The target is a PepSY domain-containing protein.

Target sequence: MSFTHAANETSSIRTPAGQSLSLGDSYADMQSRMHLSPSSMITHELQEGKNRYLAMDYTYEVENMLYTITIVNDRVKKIEWLNTDQDMQTKITKQ

Starting binder sequence: SREAREEIERELRELEEAARTGGRVRFHRPMRFVFRVGGREYSLEAEEEMSVEDLQSRLREFREKVAGNEEIRQAFKNFLSDLLESLEQ

Predicted structure:
């Protein structure tokens, strides 16, 4: 289970430190380019065809952004982001 | 493998040495590691500030839980690396 909210999937992001992180980058690239500590690391299995792989979801909480980066075999497999200001917009709309 | 296990032990000793300077450890933020195996979920939380003894106990207990799975042990090694990077001096 990844997100209970809708998240955006992308092939690259500009990290909070102003650098680029893309699919295929290494764990070490992610660690250095995010330039902050993740709030959680959650493992799960991914199955592609007959192969099973260990995936790790790294969650970074930065101001109004939530980034989830999935690492498989030392490579960025998936990049998701969510802007938490959408929750604030829902609150404003209901006034 | 024996190499991954030895690296984890080395990193645990580094963390313990870095944390001993006050009997307490402080991290830039709380961090959580979770793994799922056989329908069970296991979690470890490193609080933003905690005693060295508490951290050591949690890490050693968790190491026993991951000992039977090489891939999870590798993931735990990555968690330790990030935890060390988060350590305040």
């Amino acid at each position: 289970m990844s997100f209970t909210h809708a998240a955006n999937e992308t092939s690259s992001i500009r990290t909070p430190a102003g650098q680029s992180l893309s699919l295929g980058d290494s764990y070490a690239d992610m660690q250095s380019r995010m330039h902050l500590s993740p709030s959680s690391m959650i493992t799960h299995e991914l199955q592609e065809g007959k192969n099973r792989y260990l995936a790790m979801d790294y969650t970074y909480e930065v101001e109004n952004m939530l980034y989830t980066i999935t690492i498989v075999n030392d490579r960025v497999k998936k990049i998701e982001w969510l802007n938490t200001d959408q929750d604030m917009q829902t609150k404003i709309t209901k006034q | 493998s024996r190499e991954a296990r030895e690296e984890i032990e080395r990193e645990l000793r580094e963390l313990e040495e870095a944390a001993r300077t006050g009997g307490r450890v402080r991290f830039h933020r709380p961090m959580r590691f979770v793994f799922r195996v056989g329908g069970r979920e296991y979690s470890l939380e490193a609080e933003e500030e905690m005693s060295v003894e508490d951290l050591q106990s949690r890490l050693r207990e968790f190491r026993e839980k991951v000992a039977g799975n090489e891939e999870i042990r590798q993931a735990f090694k990555n968690f330790l690396s990030d935890l060390l990077e988060s350590l305040e001096q």

All structures and binding changes here are computed, not measured, with each outcome reflecting how a prediction model rates the interface.

The first step makes E85F in the binder's third helix, where Glu85 only grazes target Gln31. The variant is predicted to bind more tightly and becomes the template, the design on which further edits are made. Phe85 lies against target Gln31, His35 and Leu36, although binder Ile72 and Phe79 lose contacts elsewhere. A ring probably covers this partly nonpolar patch better than a carboxylate, which prefers water.

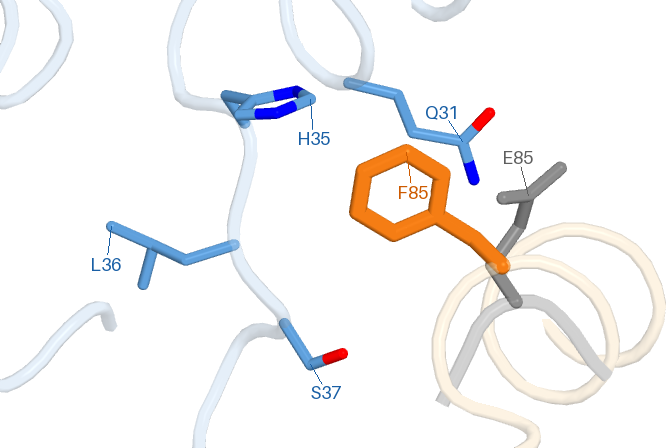
E85F beside target Gln31, His35 and Leu36, with the old side chain gray, the new one orange and target residues blue. In every panel, a dashed line is a polar contact in that particular model; the text counts only contacts that most of the models share.

Step two is F35V/D82F. Phe35, on the binder's second strand, touches target Met41 and Thr43, while Asp82, in the third helix, hydrogen-bonds to target Tyr27 and Gln31. The pair is superior by the score, and both edits enter the template. Val35 hardly reaches the target, but Phe82 settles among target Tyr27, Gln31, Ser37, Pro38, Met41 and Tyr58, with a backbone hydrogen bond to Ser37. Burying the ring plausibly outweighs the lost polar bonds, though the two edits' contributions cannot be separated.

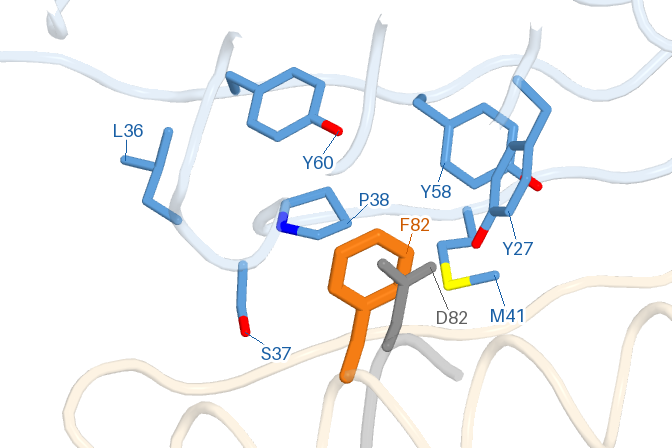
D82F among target Tyr27, Ser37, Pro38, Met41 and Tyr58.

In step three, F33W/N78A changes a strand residue resting on target Met41 and a helix residue resting on target Tyr27. This design is predicted to bind more weakly, so the template stands. Trp33 keeps its contact and adds a hydrogen bond to target Thr43, but Ala78 scarcely reaches Tyr27, and binder Val34 comes off target Ile42. The bulky indole may disturb the strand, or alanine may leave the tyrosine too exposed.

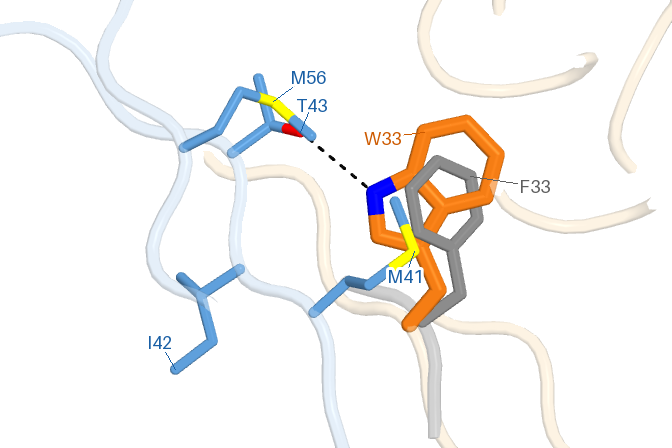
F33W near target Met41, Ile42, Thr43 and Met56.

Step four, M31Q/F33L, alters two strand residues: Met31, which lies against target Ser37 and Pro38, and Phe33, over target Met41. By the score it is far inferior, and it is dropped. Leu33 still meets Met41, whereas Gln31 only brushes the target, and binder Ala75 and Asn78 lose their packing. Exchanging methionine's nonpolar chain for an amide is a likely cost, although this pair alone cannot show it.

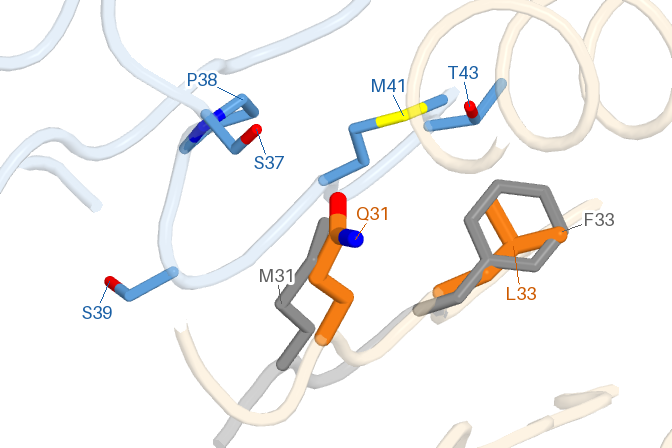
M31Q/F33L with target Ser37, Pro38, Ser39, Met41 and Thr43.

Step five applies N78T/F82S to the third helix, where Asn78 touches target Tyr27 and Phe82 fills the site around target Pro38 and Tyr58. Predicted binding is weaker, and neither edit is kept. Thr78 contacts target Tyr27 and Met41, while Ser82 offers a hydrogen bond to Tyr27 in place of all the ring's packing. A small polar side chain probably leaves too much of this site empty.

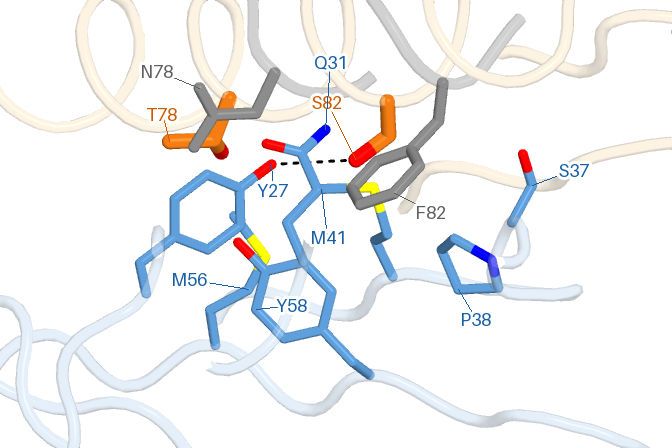
N78T/F82S near target Tyr27, Gln31, Pro38, Met41 and Tyr58.

Next comes R36N/F79M. Binder Arg36 pairs its backbone with that of target Thr43 and leans on target His44, while Phe79 reaches target Met41 from the helix. Predicted binding is about the same, and the template is retained. Asn36 preserves the backbone bond without the His44 contact, and Met79 only skims Met41. Backbone pairing may matter more here than either side chain, or new contacts from binder Arg29, Gln74 and Ala75 may compensate.

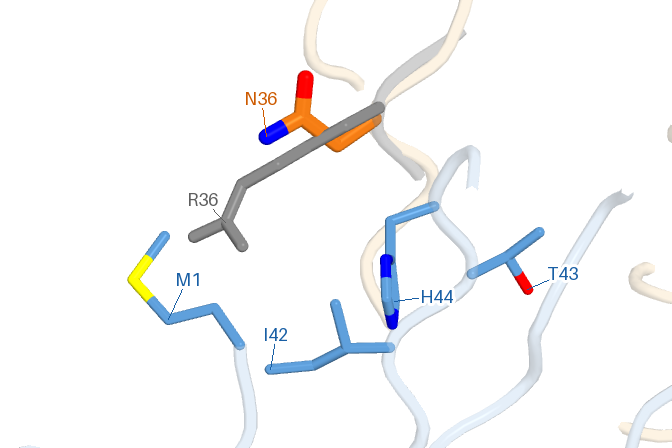
R36N beside target Ile42, Thr43 and His44.

Step seven is G38N/F85W. Gly38, in a binder loop, makes a backbone hydrogen bond to target Glu45, and Phe85 covers target His35 and Leu36. The result is inferior by the score and is set aside. Asn38 keeps the bond and Trp85 adds target Gln31, so the local contacts do not explain the decline. Small shifts might: binder Ala75 leaves target Met56, and Phe82 loses its bond to target Ser37.

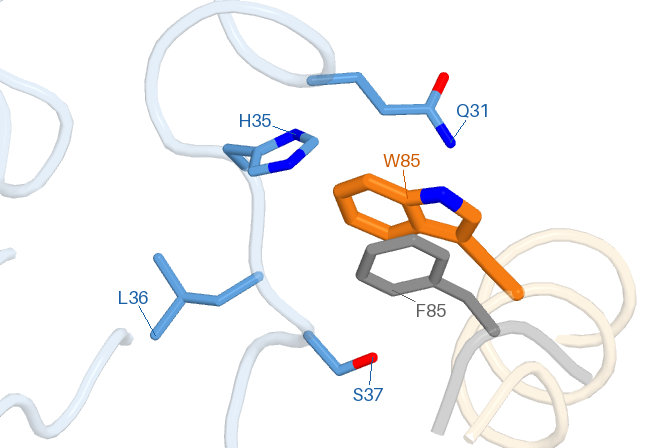
F85W beside target Gln31, His35 and Leu36.

Step eight makes F33L alone, replacing the ring that sits on target Met41. The score is essentially unchanged, and the template keeps Phe33. Leucine also contacts Met41, suggesting that an aliphatic side chain serves as well as an aromatic one here. That points to M31Q, alone or in combination, as the source of the large loss in step four.

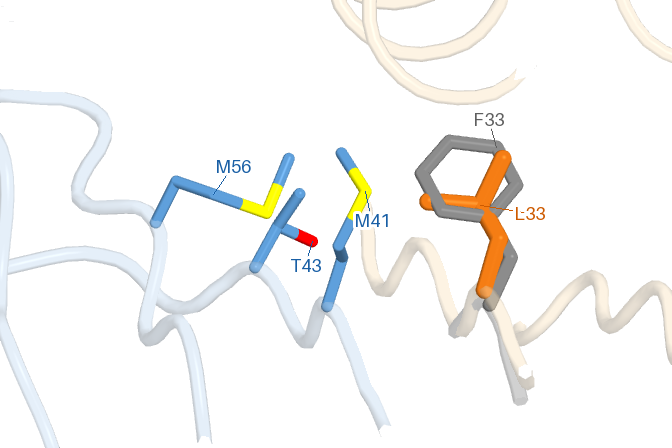
F33L with target Met41, Thr43 and Met56.

In step nine, F82L replaces the ring surrounded by target Tyr27, Gln31, Ser37, Pro38, Met41 and Tyr58. The variant is predicted to bind about as tightly as the template, which stays in place. Leu82 holds on to Gln31, Pro38 and Tyr58, and binder Ser86 gains a hydrogen bond to Ser37. Nonpolar bulk in this part of the site seems sufficient, even without the ring's full reach.

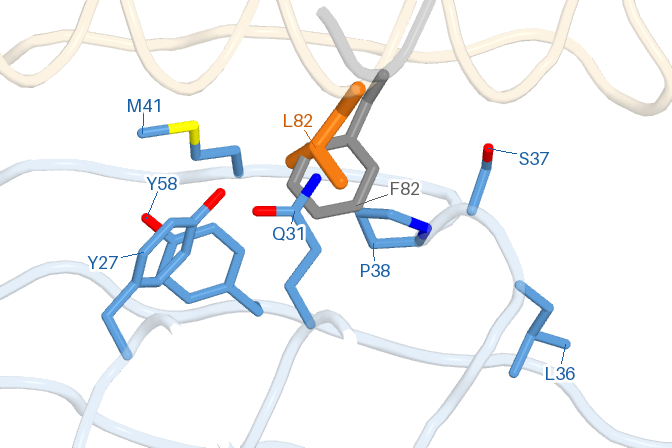
F82L among target Tyr27, Gln31, Pro38 and Tyr58.

Step ten is V34I/A75L. Binder Val34 pairs with the backbone of target Met41 and Thr43 and touches Ile42 between them, while Ala75, in the third helix, meets target Met56. The design is predicted to bind more weakly and is not kept. Both larger residues preserve those contacts, but binder Arg36 loses its backbone-to-backbone pairing with Thr43 and its contact with target His44. The added bulk may nudge the strand out of position.

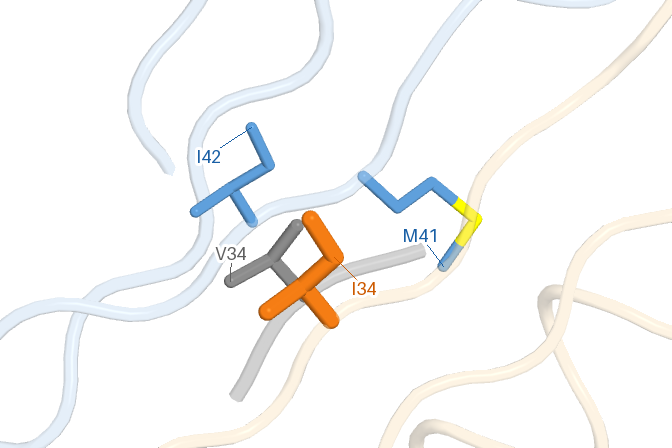
V34I next to target Met41 and Ile42.

Step eleven, M31F/N78K, replaces the methionine on target Ser37 and Pro38 and the asparagine on target Tyr27. It proves far inferior by the score, leaving the template unchanged. Lys78 contacts target Tyr27 and Met56 and forms a salt bridge with target Asp74, but Phe31 makes only glancing contact with target Pro38 and Ser39. Lost packing at position 31 may outweigh whatever lysine contributes.

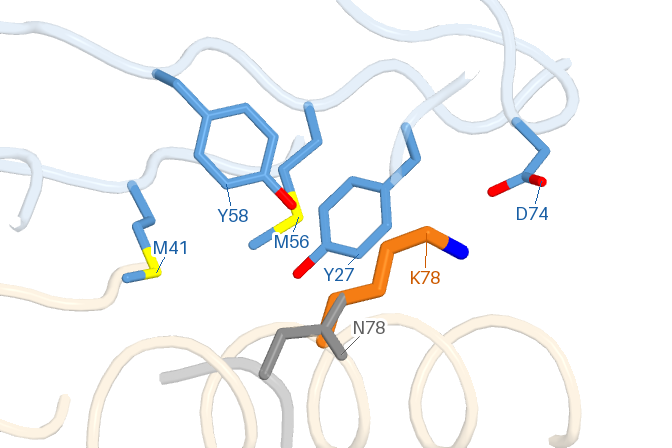
N78K with target Tyr27, Met56 and Asp74.

Step twelve makes M31F by itself, again removing the methionine from target Ser37 and Pro38. Much weaker binding is predicted, and Met31 stays. The ring once more only skirts the target, and binder Phe82 loses its bond to Ser37. This edit alone thus suffices for a large loss, probably because a rigid ring cannot follow the target's loop as flexible methionine does.

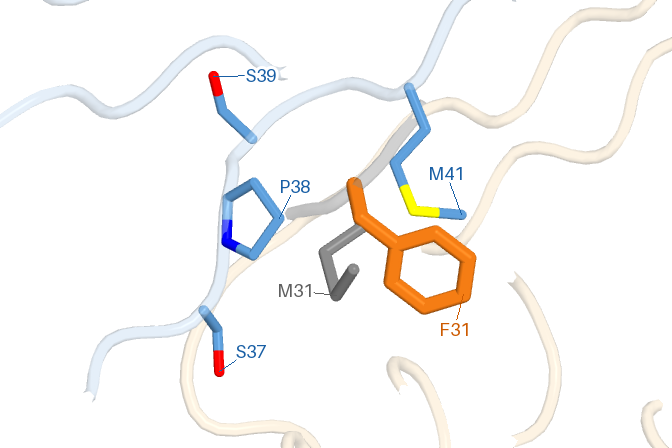
M31F near target Ser37, Pro38 and Ser39.

V35L/R36F follows, at strand positions where Val35 just reaches target Thr43, and Arg36 pairs with that residue's backbone and touches target His44. The variant is predicted to bind far more weakly and is discarded. Leu35 gains packing against Thr43 and Phe36 against target Ile42, but the hydrogen bond from position 36 to Thr43 no longer joins backbone to backbone. Binder Val37 and Gly38 also release target Glu45, suggesting that this end of the strand peels away.

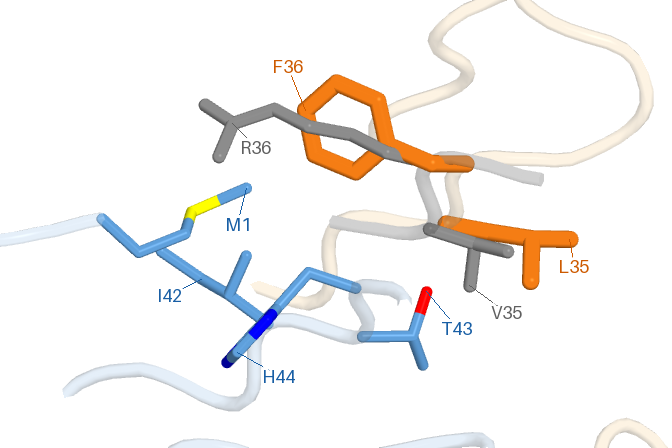
V35L/R36F beside target Ile42, Thr43 and His44.

Step fourteen is R32Q/F79H. Binder Arg32 pairs with the backbone of target Ser39 and Met41, and Phe79 rests on that methionine. The score marks the pair as far inferior, so the template holds. Gln32 loses the Ser39 bond, binder Met31 slips off target Pro38, and His79 still touches Met41. Frayed strand pairing, a more polar ring against methionine, or both could be responsible.

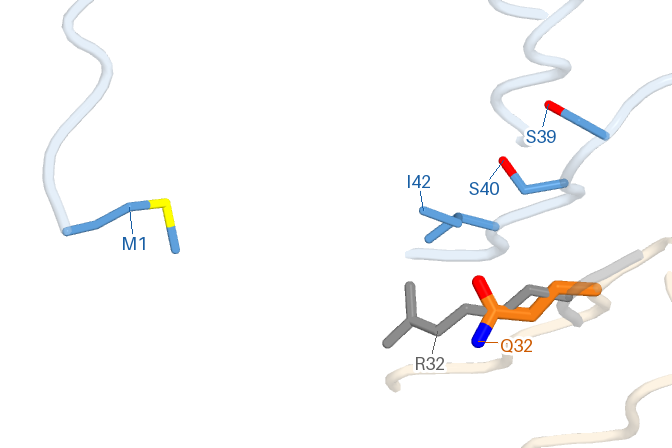
R32Q near target Ser39, Ser40 and Ile42.

Step fifteen brings N78K/S86D to the third helix, where Asn78 lies on target Tyr27 and Ser86 is at the edge of contact with target Ser37. Tighter binding is predicted, and this becomes the template. Lys78 stays on Tyr27, without the salt bridge of step eleven, while Asp86 sits against Ser37 and makes a backbone hydrogen bond to it. Securing the helix end to the target's loop may help, but neither edit is tested alone.

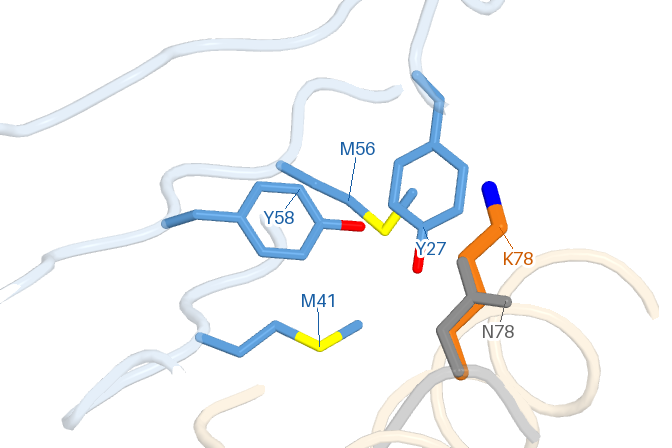
N78K with target Tyr27, Met41, Met56 and Tyr58.

Step sixteen is A4V/F33L. Ala4, in the binder's first helix, has no lasting target contact, and Phe33 lies on target Met41. Predicted binding hardly changes, and the edits are not adopted. Val4 likewise makes no steady contact, and Leu33 keeps Met41, consistent with the tolerance seen in step eight.

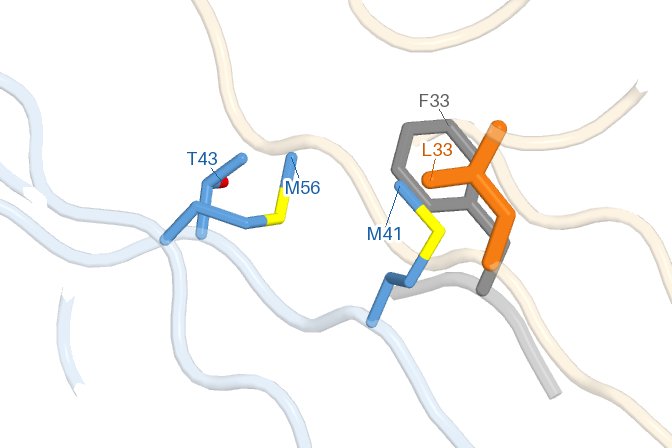
F33L beside target Met41, Thr43 and Met56.

The best design is the template from step fifteen, carrying F35V/N78K/D82F/E85F/S86D. It is predicted to bind far more tightly than the starting binder, and its interface is modelled with confidence.

Final binder sequence: SREAREEIERELRELEEAARTGGRVRFHRPMRFVVRVGGREYSLEAEEEMSVEDLQSRLREFREKVAGNEEIRQAFKKFLSFLLFDLEQ

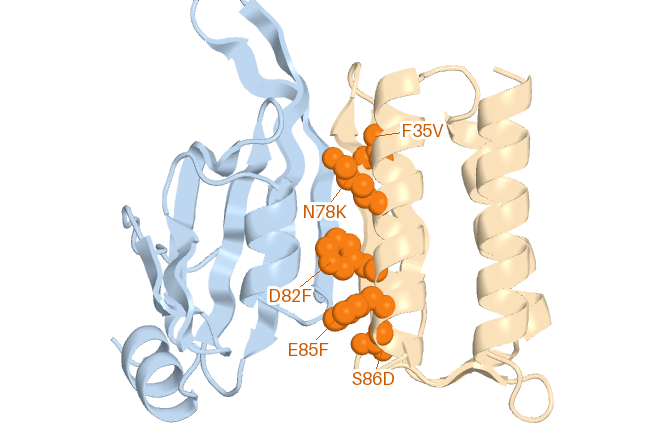
The final complex, with the target pale blue, the binder pale orange and side chains that differ from the start as orange spheres.

The predictions favor a binder that pairs a strand with the target's strand and packs a helix alongside. Binder Arg32, Val34 and Arg36 supply backbone bonds to target Ser39, Met41 and Thr43, and binder Val37 and Gly38 extend the contact to target Glu45. Position 33 accepts phenylalanine or leucine over target Met41. Position 31 favors methionine, although its target contacts fade in the final model, so packing there may not be the whole explanation.

On the helix, the predictions favor a sizeable nonpolar residue at 82, phenylalanine or leucine, against target Gln31, Pro38 and Tyr58, and phenylalanine at 85 against target His35 and Leu36. Binder Lys78 and Asp86 are favored as a pair, on target Tyr27 and Ser37 respectively.

The clearest thing to avoid is phenylalanine at 31. Paired edits also argue against glutamine there, serine at 82, and changes that loosen either end of the paired strand, even when they add side-chain contacts.